# Reading a minibinder interface, mutant by mutant

The target is the Immunity MXAN-0049 protein domain-containing protein from Cystobacterineae.

Target sequence: MMAKKYFQLADNVSIPGRWELGHPGDARGHEVDDPWMFREGHPVEVSQRFTVPIEEPGKALDFSLAGFSTPVVSASVANIFLEMAPKDVQLLPVDIHGPLDPYFILVATRLIRCIDDAASEEVLHWRPEDGRPEKVGQYRDVYGMRVDLAQVGNAQVFRTWGWSIALIVSEDIKQALERAKATGVKFTPV

Starting minibinder sequence: GNSPEENKAYMKEANEILDKMKAGYKEGEKYIVAKNLPESDLMKLKSVFRNAYEVVVKAKTGRISPEEGVKQLKYLAEILAEYLAKLYKR

Predicted structure:
């Protein structure tokens, strides 16, 4: 029996001529109050349609990290997530000026405490003397992240508690994105 | 506590520190991309900058005093500077 594999999903910043997406905004284009709301591993309360401007024009991608590392996906990629991991994700329609195709903010709605400190190459935690008491016990730095599979269970898409900038997908999701030839993705084993 | 004028001065200083950290973050990002360094290095830069931004928002919204925000930002700026010094040796 093969152990289930997981990967950090990020944007491929080396693609020549790729578009660069700006800060998520409300329906009027004003910056949202909490710019990290989409990447905390929890569902987002939605009262209106969000916008994401094109900051630098260029080649549209199926997966991009917009301002504040907000995942933005094409409709084809959104459908893959909805079909394979409907209970792990929330897809929020987003207006992007310029392209005609629909796009979505991808919100992972699961937050799992699964970073394996001993197996990871290097971790640092926030300490009380660092002056951010609400962060104590969370990660200040994670290099070469490895996850504890026993803690992950059957999740397909999630954020890691204490280091929520990391977006984690299952090997099944990675393979589906690769079969679809989704542009803009970069996978790192965890 | 601090007068309104003192708080305005601290908020100005906080924003100036954040701007310098943003510039350092952008230069570090360019270096990481140019040297094809691991994703973990980008993640470290993003994490430090996010923490600095959160401090500024807390000071701006009154969750901490502007003076406390400046103290926290100076510490985070030192963390960023230490990381960048190591980064540029790779």
């Amino acid at each position: 029996m093969m152990a289930k594999k997981y990967f950090q999903l990020a944007d491929n910043v080396s693609i020549p001529g790729r578009w660069e997406l700006g800060h998520p905004g409300d329906a009027r284009g004003h910056e949202v109050d909490d710019p990290w709301m989409f990447r905390e591993g929890h569902p987002v309360e939605v009262s209106q349609r969000f916008t994401v401007p094109i900051e630098e024009p260029g080649k549209a991608l199926d997966f991009s990290l917009a301002g504040f590392s907000t995942p933005v996906v094409s409709a084809s990629v959104a459908n893959i997530f909805l079909e394979m991991a409907p209970k792990d994700v929330q897809l929020l329609p987003v207006d992007i000026h310029g392209p005609l195709d629909p796009y979505f903010i991808l919100v992972a709605t699961r937050l799992i405490r699964c970073i394996d400190d001993a197996a990871s190459e290097e971790v640092l935690h926030w300490r009380p003397e660092d002056g951010r008491p609400e962060k104590v016990g969370q990660y200040r730095d994670v290099y070469g992240m490895r996850v504890d599979l026993a803690q992950v269970g059957n999740a397909q898409v999630f954020r890691t508690w204490g280091w929520s900038i990391a977006l984690i997908v299952s090997e099944d999701i990675k393979q589906a994105l690769e079969r679809a030839k989704a542009t803009g993705v970069k996978f790192t084993p965890v | 506590g601090n007068s309104p004028e003192e708080n305005k001065a601290y908020m100005k200083e906080a924003n100036e520190i954040l701007d310098k950290m943003k510039a350092g973050y952008k230069e570090g990002e360019k270096y990481i991309v140019a040297k094809n360094l691991p994703e973990s290095d980008l993640m470290k830069l993003k994490s430090v900058f996010r923490n600095a931004y959160e401090v500024v928002v807390k000071a701006k919204t009154g969750r901490i005093s502007p003076e406390e925000g400046v103290k926290q930002l100076k510490y985070l700026a030192e963390i960023l500077a230490e990381y960048l010094a190591k980064l540029y040796k790779r």

Every structure and binding outcome described here is predicted by computer rather than measured.

## 1. N15Y

Binder residue N15, in helix 1, has no steady contact with the target. What does a tyrosine do here?

Result: Predicted binding is stronger, and N15Y is carried forward. Y15 makes no steady contact either, but binder D41 now rests against target Y143. The effect may be indirect, and the contacts do not show how it arises.

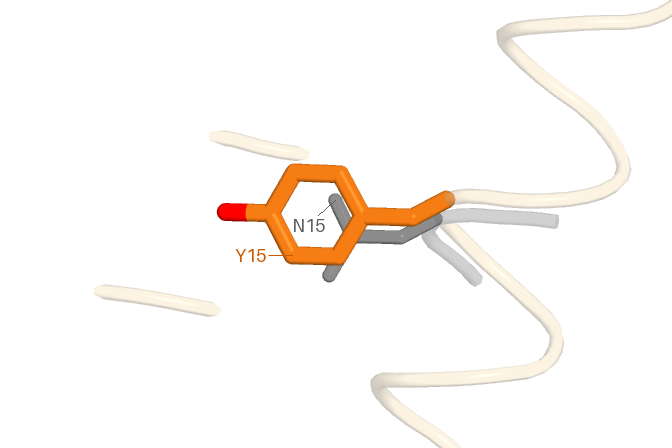
N15Y, with the old side chain in gray and the new in orange; target residues, blue in close-ups, are too distant to be drawn here. Dashes in these pictures mark polar contacts in a single prediction; the text goes by what most predictions agree on, which may be fewer bonds.

## 2. S47L

In helix 2, binder S47 lies against target W163. How does the larger leucine fare?

Result: The mutant is expected to be a far weaker binder. It cannot be placed reliably on the target. The space beside the tryptophan probably admits only a small side chain.

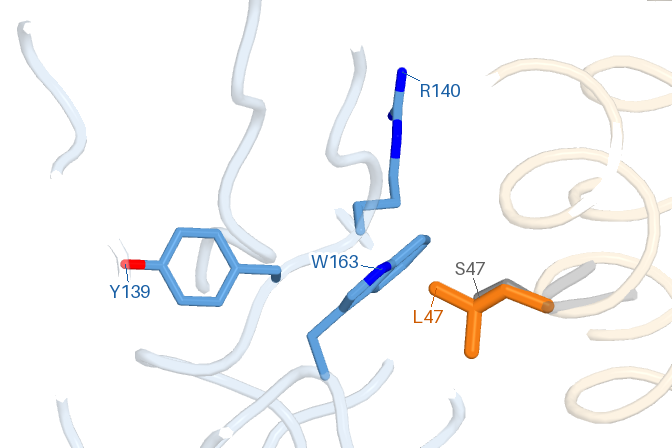
S47L overlaid on the earlier design's pose, with target Y139, R140 and W163.

## 3. E54Q

Binder E54, in helix 2, touches target W36 and forms salt bridges with target R132 and K135. What follows when it becomes glutamine?

Result: Predicted binding is far weaker, and no dependable pose emerges. Glutamine keeps roughly the shape of glutamate but is neutral, which suggests that this basic patch needs a negative partner.

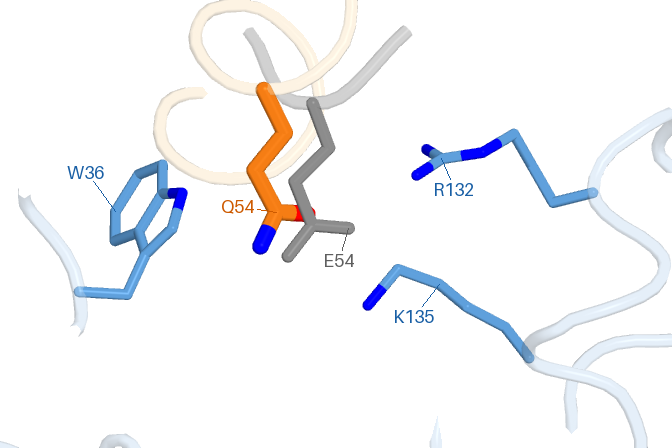
E54Q beside target W36, R132 and K135.

## 4. R90Y

R90, in the loop that ends the binder, hydrogen-bonds to target Y143. How does tyrosine compare?

Result: R90Y is far inferior by the score. Its position on the target is uncertain. A rigid ring may be unable to reproduce the hydrogen bond of the long, flexible arginine.

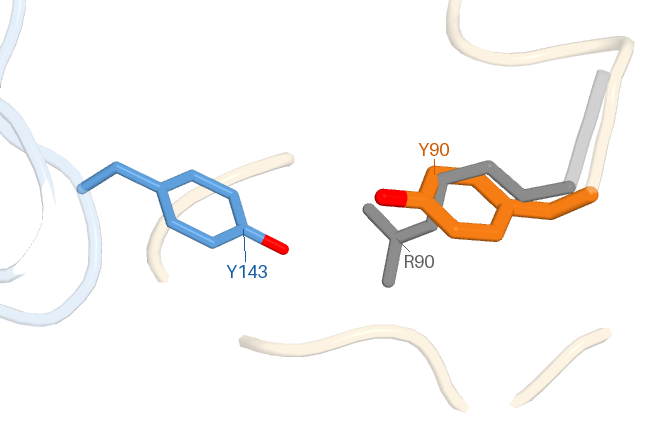
R90Y laid onto the earlier design's pose, with target Y143.

## 5. S40A

Binder S40, in helix 2, sits against target Y143 and hydrogen-bonds to the backbone of target G144. What is the effect of alanine?

Result: This mutant is expected to bind far more weakly, and no convincing complex is predicted. Alanine lacks only the hydroxyl of serine, so a polar group probably matters beside this stretch of target backbone.

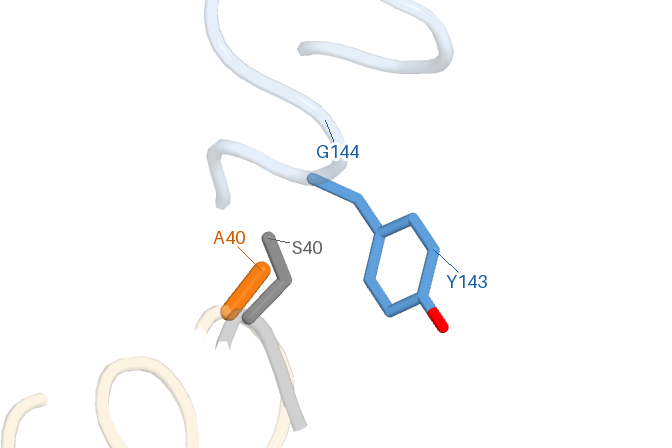
S40A superimposed on the earlier design's pose, with target Y143 and G144.

## 6. D41F

In the best design so far, D41 of helix 2 both touches and hydrogen-bonds to target Y143. What happens with phenylalanine?

Result: Predicted binding is much weaker. F41 finds no steady partner, and binder S40 and Q72 lose their hydrogen bonds to the backbone of target G144 and G131, respectively. Binder I79 also leaves target R140. The aspartate may help seat the whole binder.

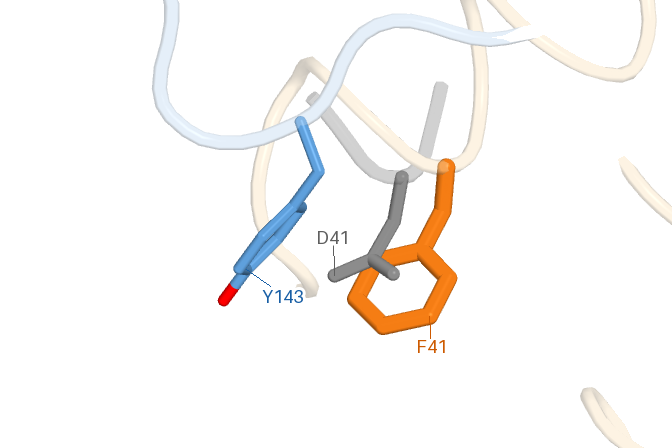
D41F next to target Y143.

## 7. S40V

Binder S40 still touches target Y143 and bonds to the backbone of target G144. How does valine do in its place?

Result: By the score, S40V is far inferior. No reliable pose is found. Both alanine and the bulkier valine fare badly, which points to lost polarity more than to size.

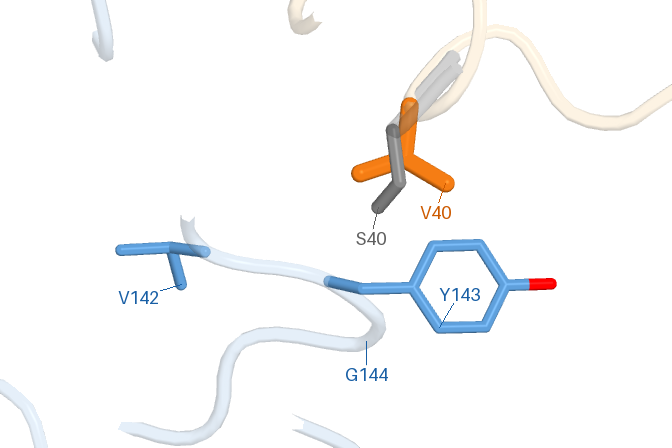
S40V with target V142, Y143 and G144.

## 8. R90V

This mutation puts valine in place of binder R90, the terminal residue that hydrogen-bonds to target Y143. What does the prediction show?

Result: A far weaker binder is expected, with no well-defined placement. Valine and tyrosine both lack arginine's charge and flexible reach, a plausible common cause, though the lost bond hardly explains so large an effect.

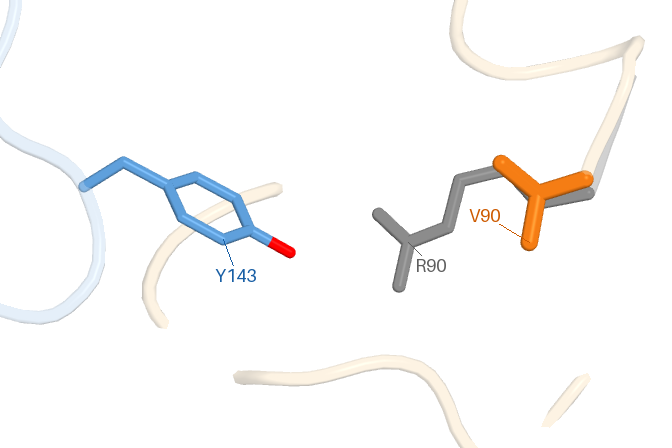
R90V overlaid on the earlier design's pose, near target Y143.

## 9. K46T

Binder K46, in helix 2, leans on target I165. What comes of shortening it to threonine?

Result: Predicted binding is far weaker. The binder adopts a different pose, in which T46 only grazes target V13. Lysine's long hydrocarbon stem may supply packing that a short, branched residue cannot.

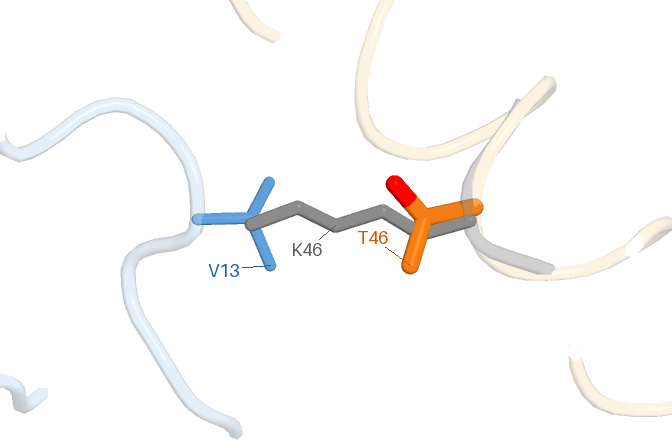
K46T with target V13, the old binder laid onto the new pose.

## 10. K44L

From helix 2, binder K44 touches target D141 and Y143 and forms a salt bridge with that aspartate. How does leucine perform?

Result: The mutant is far inferior by the score, and its binding mode is unresolved. A branched, purely nonpolar side chain probably suits the polar surroundings of target D141 poorly.

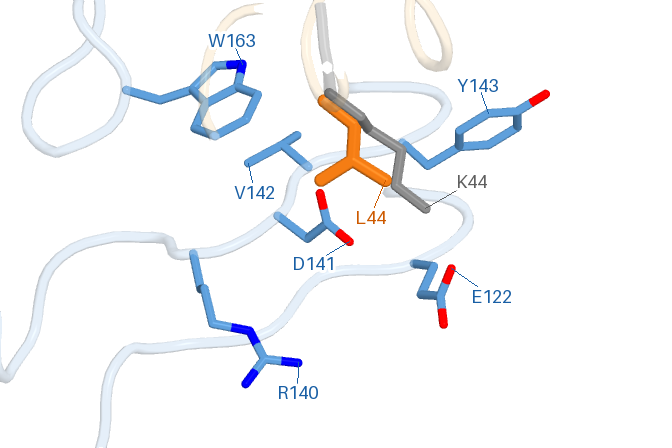
K44L placed on the earlier design's pose, with target E122, R140, D141, V142, Y143 and W163.

## 11. N51Y

Binder N51, in helix 2, nestles against target W126 and R132 and hydrogen-bonds to the arginine. What does tyrosine bring?

Result: N51Y is expected to be a much weaker binder. No trustworthy pose is obtained. The ring is probably too bulky for a site where a compact amide can both fit and hydrogen-bond.

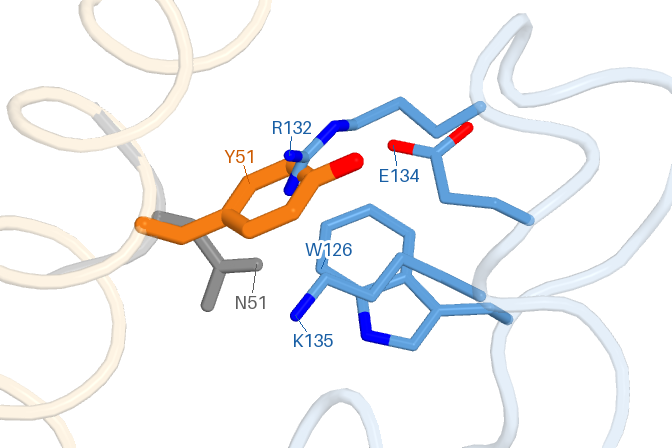
N51Y laid onto the earlier design's pose, with target W126, R132, E134 and K135.

## 12. F49M

Binder F49 belongs to helix 2 but has no consistent target contact. How does the methionine mutant compare with the best design so far?

Result: It is superior by the score, so F49M joins N15Y. M49 has no steady target contact either, while binder M43 gains one with target W163. The flexible methionine may let the helices settle differently, though the contacts leave the cause open.

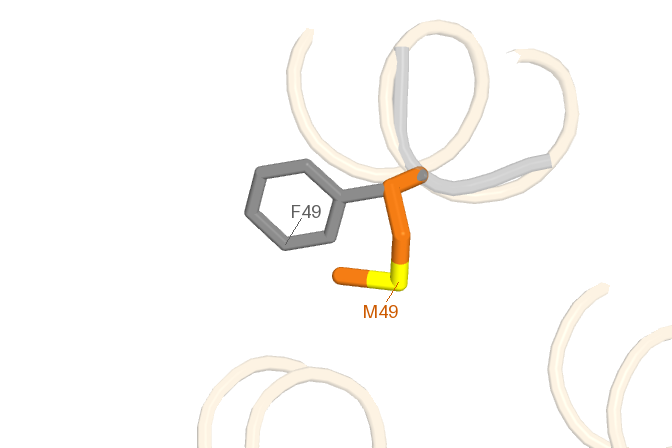
F49M, with no target residue near enough to draw.

## 13. V33L

In helix 1, binder V33 meets target V13. What happens when it grows to leucine?

Result: Predicted binding is weaker, and valine stays. L33 still touches target V13, so the contacts do not explain the difference.

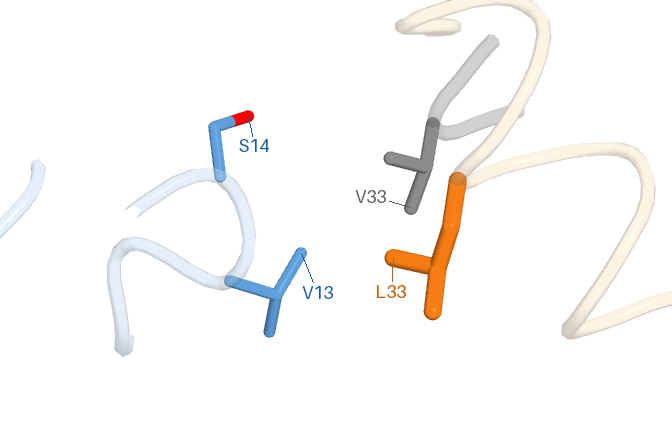
V33L alongside target V13 and S14.

## 14. K44N

Binder K44 lies against target D141 and Y143, pairing its charge with the aspartate. What is the outcome with asparagine?

Result: The mutant is expected to be a stronger binder, and K44N is kept. N44 hydrogen-bonds to the backbone of target V142 and touches target Y143 and W163. Binder I79 gains contact with target W126, and binder Y83 hydrogen-bonds to target D141 and the backbone of target R140.

In exchange, binder V33 leaves target V13, and binder S40 and D41 lose their hydrogen bonds to target G144 and Y143. Taken with K44L, this suggests that position 44 needs a polar group but can do without the salt bridge.

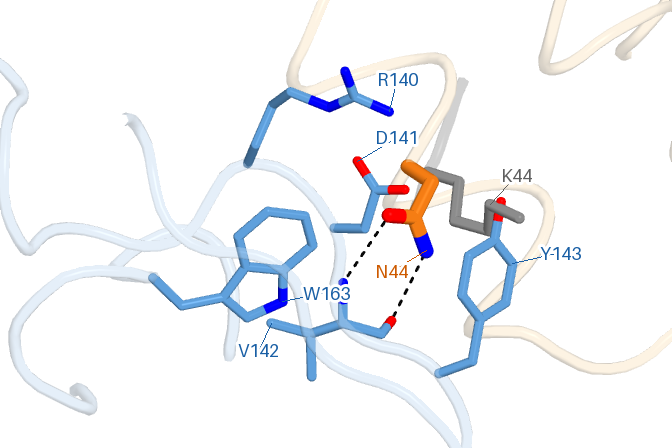
K44N among target R140, D141, V142, Y143 and W163.

## 15. S40D

In the best design so far, S40 rests on target Y143 without its earlier hydrogen bond. What does aspartate do here?

Result: Predicted binding is about the same, so serine is retained. D40 keeps the contact with target Y143 and bonds to the backbone of target G144, while binder N51 gains contact with target W126. Polarity seems to be what this position needs, although alanine and valine were tried in an earlier design.

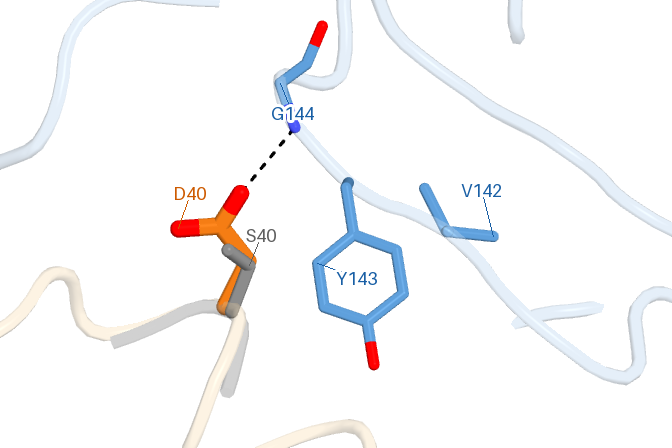
S40D beside target V142, Y143 and G144.

## 16. R50V

Binder R50, in helix 2, touches target W36 and forms a salt bridge with target E40, while lying near the positive target R39. How does valine fare?

Result: Predicted binding is stronger, and R50V is adopted. V50 fits against target R39 and F68. In helix 1, binder K26 gains a salt bridge with target E20, and binder E29 and V33 meet target V13 and S14, respectively.

Binder E39 moves away from target A10 and the like-charged D11, and binder M43 leaves target A166. Relief of charge repulsion, together with the new packing, probably outweighs the lost salt bridge.

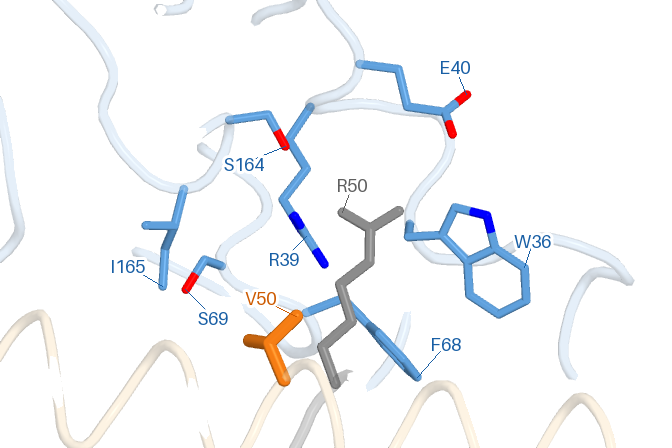
R50V with nearby target residues, including W36, R39, E40 and F68.

## The best design overall

N15Y+F49M+K44N+R50V is expected to be a far stronger binder than the starting design, and its interface is predicted with confidence.

Final sequence: GNSPEENKAYMKEAYEILDKMKAGYKEGEKYIVAKNLPESDLMNLKSVMVNAYEVVVKAKTGRISPEEGVKQLKYLAEILAEYLAKLYKR

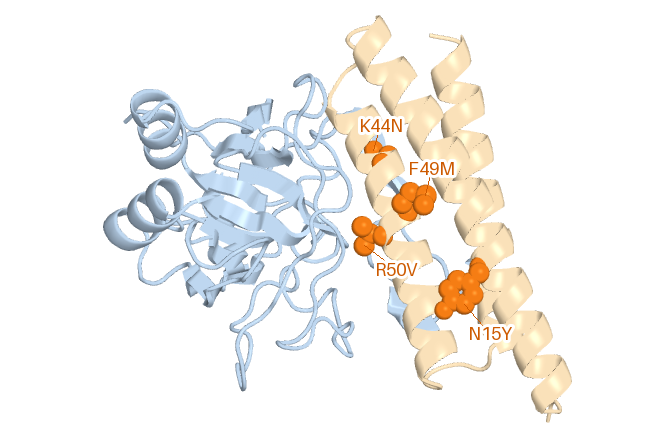
The whole final complex, with the target pale blue, the binder pale orange and the side chains that differ from the start as orange spheres.

## What this target wants from a binder

The predictions favor an interface carried by binder helix 2. Along target residues 141 to 144, they prefer hydrogen-bonding side chains: serine or aspartate at binder position 40, aspartate over phenylalanine at 41, and asparagine at 44. Further along the helix, they favor a long lysine at 46, a small serine at 47 against target W163, and valine over arginine at 50 beside target R39 and F68. The basic patch of target R132 and K135 suits a compact amide at binder position 51 and a negative charge at 54.

Binder helix 3 adds support through Q72, Y75, I79, E82 and Y83, and helix 1 through K26, E29 and V33. The predictions also favor binder Y15, M49 and R90, although none has a steady target contact in the final complex.

In the binder, they disfavor nonpolar replacements at 40, 41 and 44, extra bulk at 33, 47 and 51, threonine at 46, a neutral amide at 54, and tyrosine or valine at 90.